Scientist: The surface this nanobody covers is mostly helical, with a short stretch of loop, and belongs to a cytoplasmic protein from Enterobacteriaceae.

The target sequence is: MIMNFLKAYNDFKESLNGTDSYVVLERNMTLLINEDQRNAAIYFTIRRFAHTYVLLYADQAVTTEFADDVKYEMQQYLNITLQVVNNEYSPERSWVALNKIIIDYEHSKKIF

The starting binder is: EVQLVESGGGLVQPGGSLRLSCAASGFTFDYYILHWVRQAPGKGLEWIGRIFVDGKTEYAPSLKSLVTISRDNSKNTLYLQMNSLRAEDTATYYCVRSDYGSGGGPVFHWGQGTTVTVSS

Predicted structure:
């Protein structure tokens, strides 16, 4: 099956805020690492974030507010990833986007 | 709700300078590419330039020596500095946020615009 990032982006955006959405995202990033190798680093990063959420919260009750806030934060990282995939940045500048995502995740007040 | 509110327009003499501001709310400001666009009276839309999340800018070739776009993420504000203004710079200036629709095509969120009149 051929996966593209736009489909993965839209599937996550339109999904509910539960952990199943992050399992699907994780799977789609795994496919994209193989199907779009020039962007593998940012897909790997997104997959790592989704994986951590699943590990921490798959069997946990979380508030709707927390789940919505995390999903919104994740959607922001995906928006920047979409900028990279759509070639808004030159190839040598794509790491600017990756570094922003990683730094913002490292400093996020949400634990995931 | 996404809101973009431009300000700083007005009457200015030829050769003068002006800085326009765009106050943004309802979204995470520093995650979006932002644009300035203008429309002269009776004319079509003219793209001025854009600024990326890291502050790098791109400009219409005809305008790149005359304008500077900047952003202050701490104030959620986009700026357009214009120098050496001429009568042809008379226009309504819009702040624009680009996004992506479900089909992948561009979606634009527009401010209300601010009017600049260059007249002696």
């Amino acid at each position: 099956m051929i996966m593209n990032f736009l489909k993965a982006y839209n599937d996550f955006k339109e999904s509910l805020n539960g952990t199943d959405s992050y399992v699907v995202l994780e799977r789609n990033m795994t496919l994209l690492i193989n199907e779009d190798q020039r962007n593998a680093a940012i897909y790997f990063t997104i997959r790592r974030f989704a994986h951590t959420y699943v590990l921490l919260y798959a069997d946990q009750a979380v508030t709707t507010e927390f789940a919505d806030d995390v999903k919104y934060e994740m959607q922001q990282y995906l928006n920047i990833t979409l900028q990279v995939v759509n070639n808004e940045y030159s190839p040598e500048r794509s790491w600017v986007a990756l570094n922003k995502i990683i730094i913002d995740y490292e400093h996020s007040k949400k634990i995931f | 709700e996404v809101q973009l509110v431009e300000s700083g327009g007005g009457l200015v003499q030829p050769g003068g300078s002006l800085r326009l501001s765009c106050a943004a709310s309802g979204f995470t400001f520093d995650y979006y590419i932002l644009h300035w666009v203008r429309q002269a009276p009776g004319k079509g839309l003219e793209w001025i330039g854009r600024i990326f999340v890291d502050g790098k800018t791109e400009y219409a070739p005809s305008l790149k020596s005359l304008v500077t776009i900047s952003r202050d993420n701490s104030k959620n504000t986009l700026y357009l500095q214009m120098n050496s203004l001429r009568a042809e710079d008379t226009a309504t200036y819009y702040c624009v946020r680009s996004d992506y629709g479900s089909g992948g095509g561009p979606v634009f969120h527009w401010g209300q615009g601010t009017t600049v009149t260059v007249s002696s």

Numbering runs sequentially along each chain, not by an antibody scheme. How do we judge the mutations?

Colleague: Each step is built on the current lead and compared with it. Every structure and binding effect we discuss is computed, not measured.

Scientist: Is D99N, in the binder's CDR3, a favourable change?

Colleague: No, it is predicted to be unfavourable. Asp99 only grazes the target's Tyr9 and Asn79, yet with neutral asparagine the binder has no reliable placement. Such faint contacts don't explain the loss.

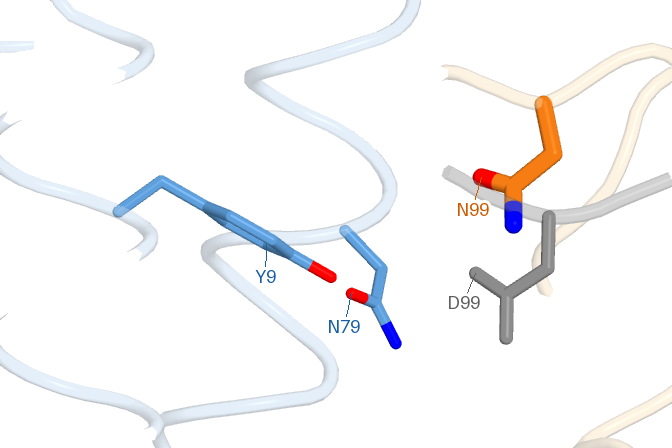
D99N near target Tyr9 and Asn79, with the old side chain gray, the new one orange and target residues blue. Only one of the repeated predictions is pictured each time, with dashes for its possible hydrogen bonds; a bond that most other predictions lack is treated as absent in the text.

Scientist: Up, down or flat: how does I33K in CDR1 affect binding?

Colleague: Down, in the prediction. Ile33 rests against the target's Gln83 and Glu88, while the variant's position is uncertain. Despite the nearby acid, this spot seems to suit a branched hydrocarbon better than a flexible, charged chain.

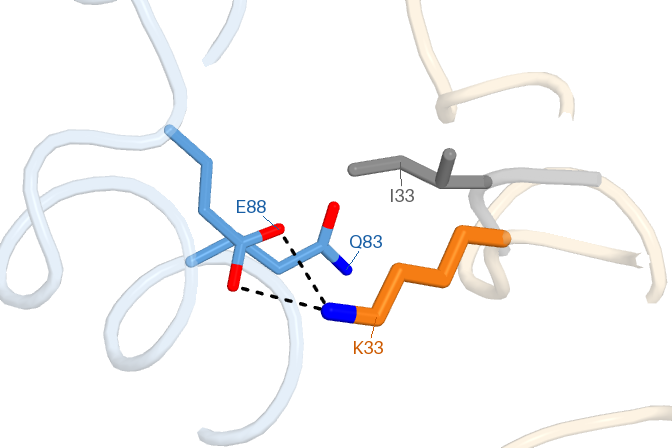
I33K with target Gln83 and Glu88.

Scientist: Should I prioritize Y31K, also in CDR1?

Colleague: No, predicted binding falls. Tyr31 lies against the target's Gln76, Tyr77, Ile80, Lys100 and Asp104, hydrogen-bonding to Asp104 and, through backbone, to Gln83. Lysine yields no dependable complex, perhaps because it cannot replace the ring's broad surface.

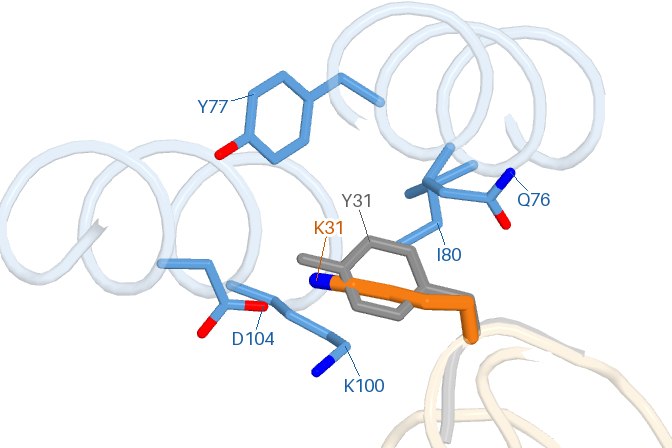
Y31K overlaid on the earlier pose, with target Gln76, Tyr77, Ile80, Lys100 and Asp104.

Scientist: Is D54K in CDR2 favourable?

Colleague: No, it is modelled as unfavourable. Asp54 forms a salt bridge with the target's Arg93 and touches Val96. The variant has no clear placement, plausibly because it puts like charges together.

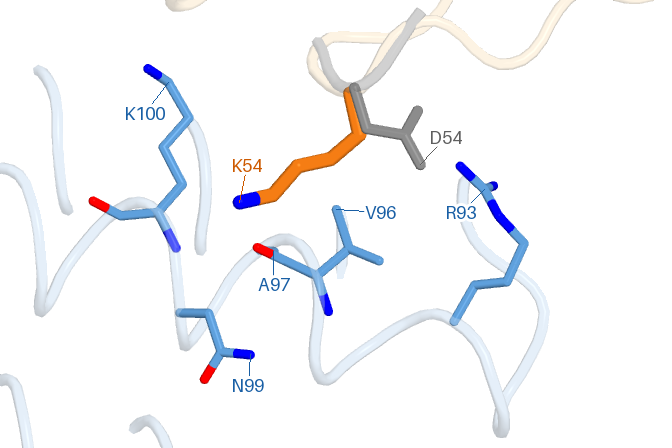
D54K overlaid on the earlier pose, with target Arg93, Val96 and Lys100.

Scientist: Which way does Y31T move binding?

Colleague: Down, as computed, with no trustworthy arrangement. Threonine keeps a hydroxyl but is probably too short to fill the ring's space between the target's Tyr77, Ile80 and Lys100.

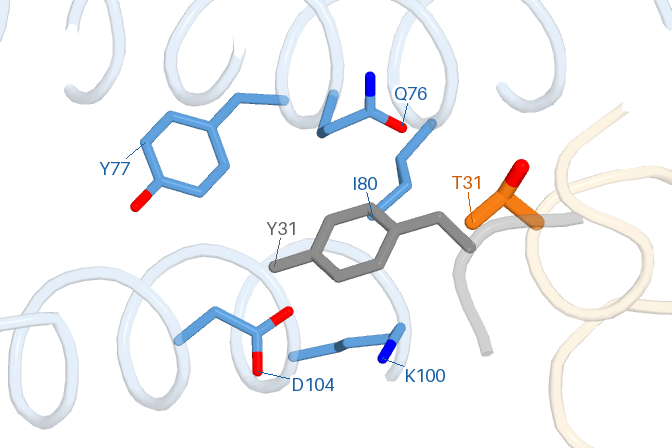
Y31T with target Tyr77, Ile80, Lys100 and Asp104.

Scientist: Does T28I in CDR1 deserve priority?

Colleague: No, expected binding falls, so the starting design remains the current lead. Thr28 hydrogen-bonds to the target's Tyr72. Isoleucine has no polar group on its side chain, which may be why the variant finds no convincing fit.

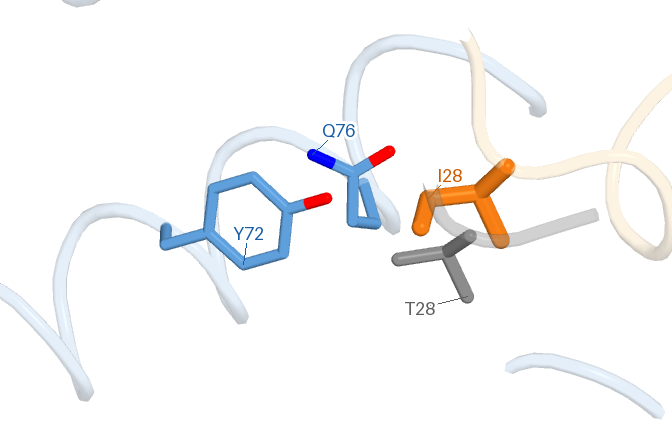
T28I with target Tyr72 and Gln76.

Scientist: Would S102R in CDR3 be favourable?

Colleague: Yes, predicted binding improves greatly, and this becomes the current lead. Arginine keeps serine's backbone hydrogen bond to the target's Asn10 and also reaches Glu14, adding packing and a salt bridge that likely drive the gain. Elsewhere, binder Thr28 now touches target Gln76, and binder Tyr32 hydrogen-bonds to target Asn79.

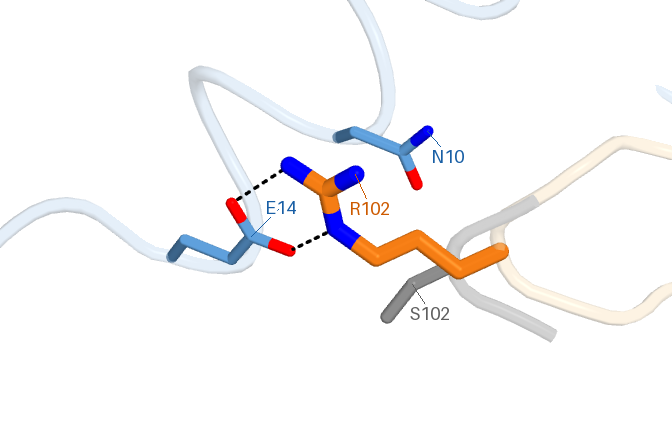
S102R with target Asn10 and Glu14.

Scientist: Up, down or flat for D30W, D54W and Y100N, one in each CDR?

Colleague: Far down, by prediction, with no reliable complex. The binder gives up the acids that pair with target Lys100 and Arg93. It also loses Tyr100, which lies against target Leu82, Asn86 and Glu88 and hydrogen-bonds to the last. This step cannot divide the blame.

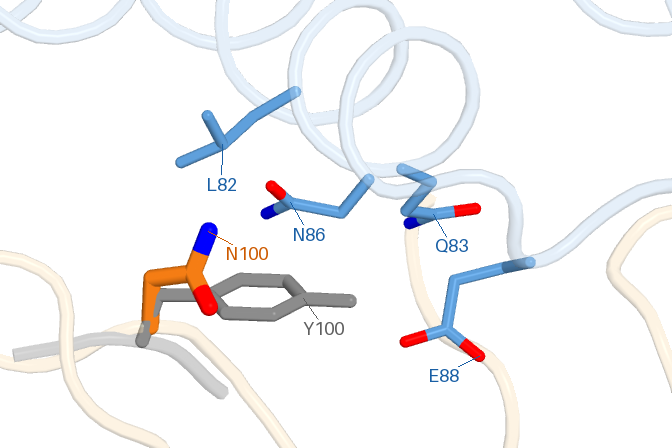
Y100N overlaid on the earlier pose, with target Leu82, Gln83, Asn86 and Glu88.

Scientist: Should I prioritize G26E and T28R in CDR1, together with G103T in CDR3?

Colleague: Yes, predicted binding rises, and all three join the current lead. Like threonine, Arg28 contacts the target's Gln76 and hydrogen-bonds to Tyr72, now through backbone, and it adds a salt bridge to Asp104. Binder Asp30 also gains packing against target Lys100. Before and after, binder position 26 has no lasting contact and 103 only skims target Leu6. Arginine is the likeliest contributor, but this step doesn't isolate it.

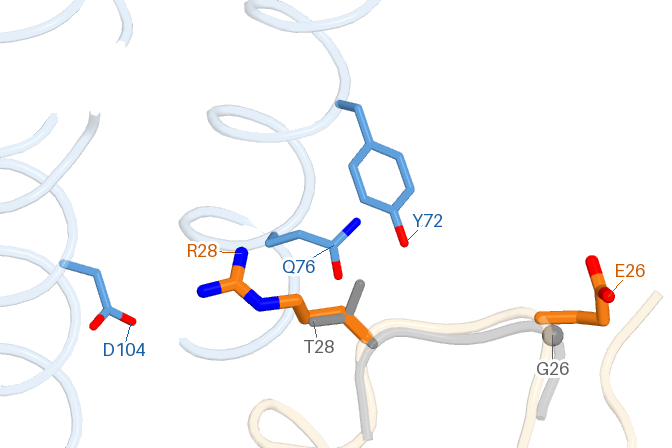
T28R and G26E with target Tyr72, Gln76 and Asp104.

Scientist: Is R28I a favourable change?

Colleague: No, the prediction is strongly unfavourable. Isoleucine still rests on the target's Tyr72 and Gln76, but the hydrogen bond and the Asp104 salt bridge disappear. Binder Asp30 loses its packing on target Lys100, though it also escapes the like charge of Asp104, and binder Tyr32 loses its bond to target Asn79. Arginine itself matters here, apparently for more than packing.

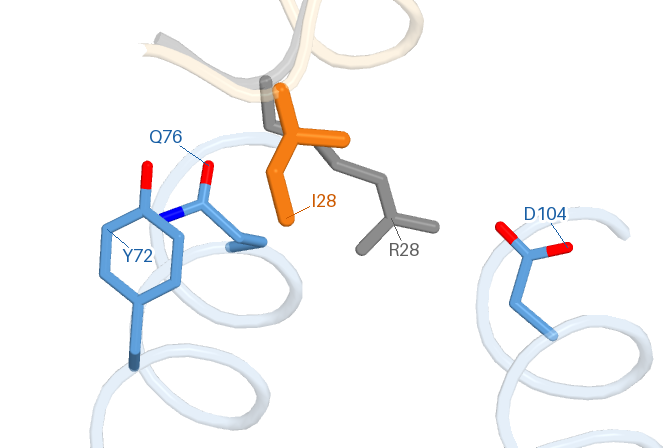
R28I with target Tyr72, Gln76 and Asp104.

Scientist: Where does binding go with I33M, F52R and G101Y, across the three CDRs?

Colleague: Sharply down in the model, with no settled placement. Binder Ile33 and Phe52 normally cover the target's Gln83, Glu88 and Tyr89, while Gly101 brushes target Leu6. Disturbed packing or crowding from the new tyrosine could each contribute.

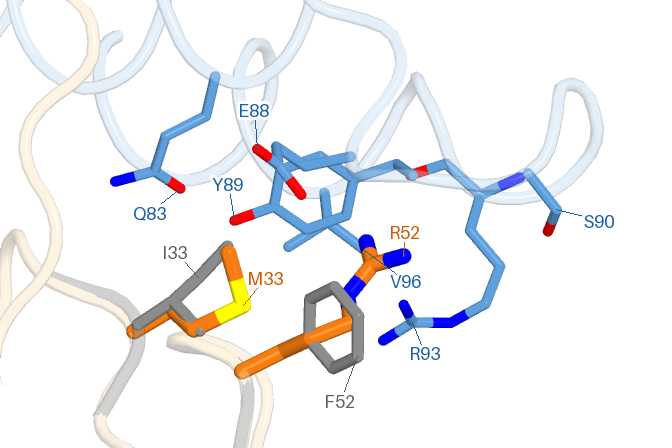
I33M and F52R overlaid on the earlier pose, with target Gln83, Glu88, Tyr89 and Arg93.

Scientist: Is Y32T in CDR1 worth prioritizing?

Colleague: No, computed binding falls. Tyr32 hydrogen-bonds to the target's Asn79, whereas threonine merely grazes Gln83. The shorter side chain probably cannot carry its hydroxyl far enough.

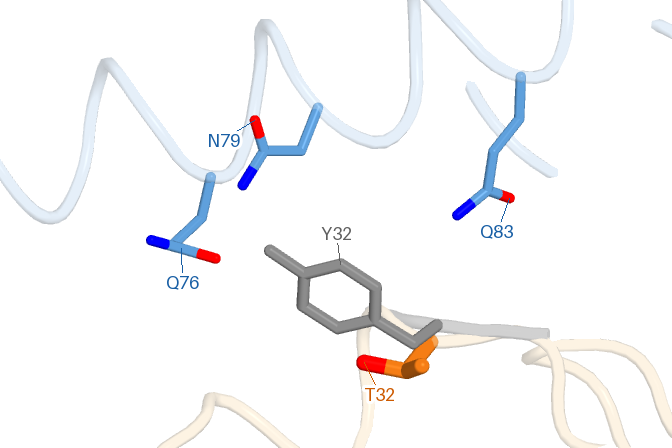
Y32T with target Gln76, Asn79 and Gln83.

Scientist: Are F27E, R28G and G104E favourable together?

Colleague: No, they are predicted to be very unfavourable, leaving the complex uncertain. Glycine removes the arginine that pairs with target Asp104. Binder Phe27 and Gly104 hardly touch target Tyr72 and Leu6 respectively, though acids there might disturb CDR1 and CDR3. The effects can't be separated.

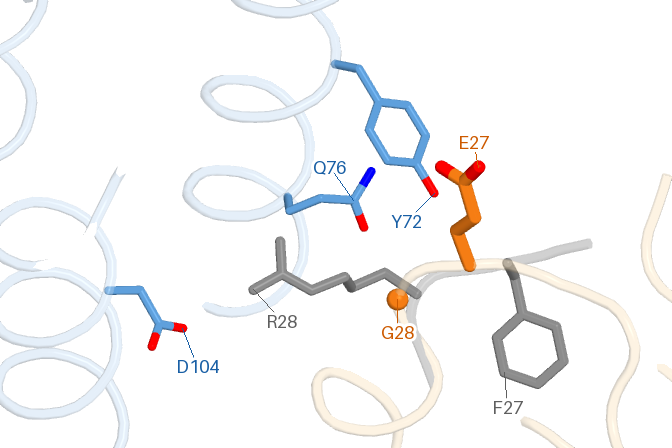
R28G and F27E overlaid on the earlier pose, with target Tyr72, Gln76 and Asp104.

Scientist: Up, down or flat for G101S in CDR3?

Colleague: Up, as predicted, making this the current lead. Serine, like glycine, only brushes the target's Leu6, while binder Ile33 trades packing on target Gln83 for Tyr89. The contacts don't clearly explain the gain, although serine might restrain the loop.

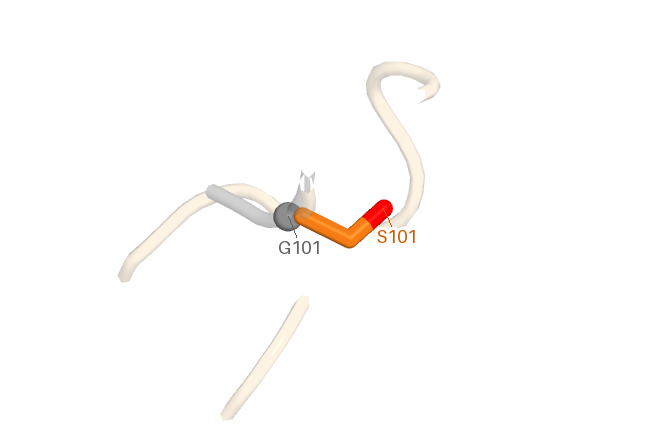
G101S, with no target residue close enough to be drawn.

Scientist: Should I prioritize D30I, Y31F and G104R together?

Colleague: No, expected binding falls steeply, and no dependable fit emerges. The binder loses the charge that pairs with target Lys100 and the hydroxyl available to target Asp104, while a bulky arginine replaces glycine near target Leu6. This step alone cannot say which matters.

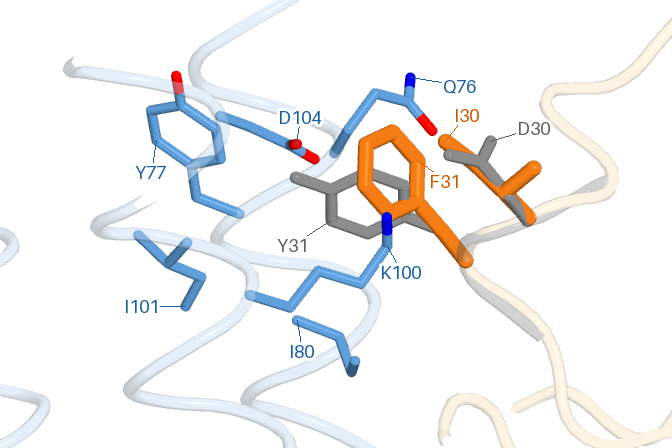
Y31F and D30I overlaid on the earlier pose, with target Tyr77, Ile80, Lys100 and Asp104.

Scientist: Is the combination of D30K, F52S and D54N favourable?

Colleague: No, it is modelled as highly unfavourable, with no clear placement. The acids facing target Lys100 and Arg93 are gone, as is the ring against target Tyr89. The new lysine may also repel target Lys100, but no single cause is isolated.

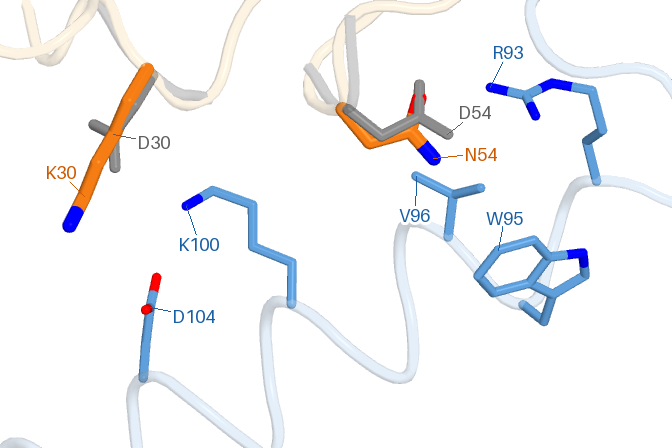
D54N and D30K overlaid on the earlier pose, with target Arg93, Val96, Lys100 and Asp104.

Scientist: How does Y31F alone move binding?

Colleague: The prediction is about flat, so the current lead keeps tyrosine. Phenylalanine preserves the packing against target Gln76, Tyr77, Ile80, Lys100 and Asp104. The hydrogen bonds to Gln83 and Asp104 go, as does binder Val53's contact with target Lys100. Since lysine and threonine both fare worse here, the ring seems to matter more than the hydroxyl. The drop with D30I and G104R therefore probably involves one or both of those mutations.

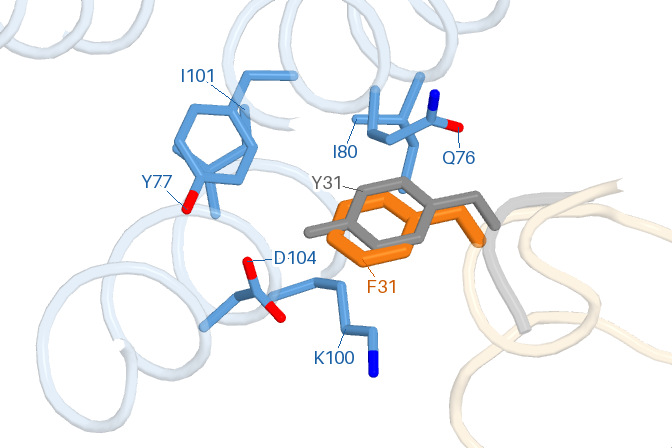
Y31F with target Gln76, Tyr77, Ile80, Lys100 and Asp104.

Scientist: Which design ranks highest overall?

Colleague: The one carrying G26E, T28R, G101S, S102R and G103T. It is predicted to bind far better than the start, with a confidently modelled interface.

Its sequence is: EVQLVESGGGLVQPGGSLRLSCAASEFRFDYYILHWVRQAPGKGLEWIGRIFVDGKTEYAPSLKSLVTISRDNSKNTLYLQMNSLRAEDTATYYCVRSDYSRTGGPVFHWGQGTTVTVSS

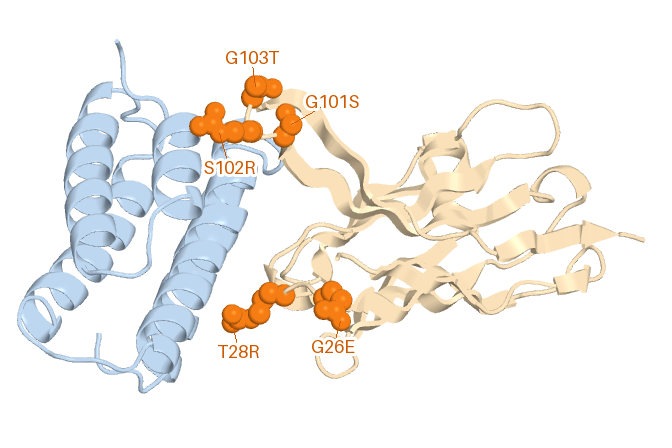
The whole final complex, with the target pale blue, the binder pale orange and side chains that differ from the start as orange spheres.

Scientist: So what does this target want from a binder?

Colleague: The predictions favour matched charges around aromatic packing. Binder Arg28 pairs with target Asp104, and also Glu73 in the final model, while binder Arg102 pairs with target Glu14. Binder Asp54 and Asp30 meet target Arg93 and Lys100, although Asp30 is only ever changed alongside other residues.

On the binder, they also favour an aromatic ring at 31, tyrosine's reach at 32, isoleucine at 33 and serine over glycine at 101. Its Phe52 and Tyr100 look worth keeping, judging from their contacts and the combined mutations. The changes to avoid are isoleucine at 28, lysine at 31, 33 or 54, shrinking the rings at 31 or 32 to threonine, and replacing several contacting side chains at once.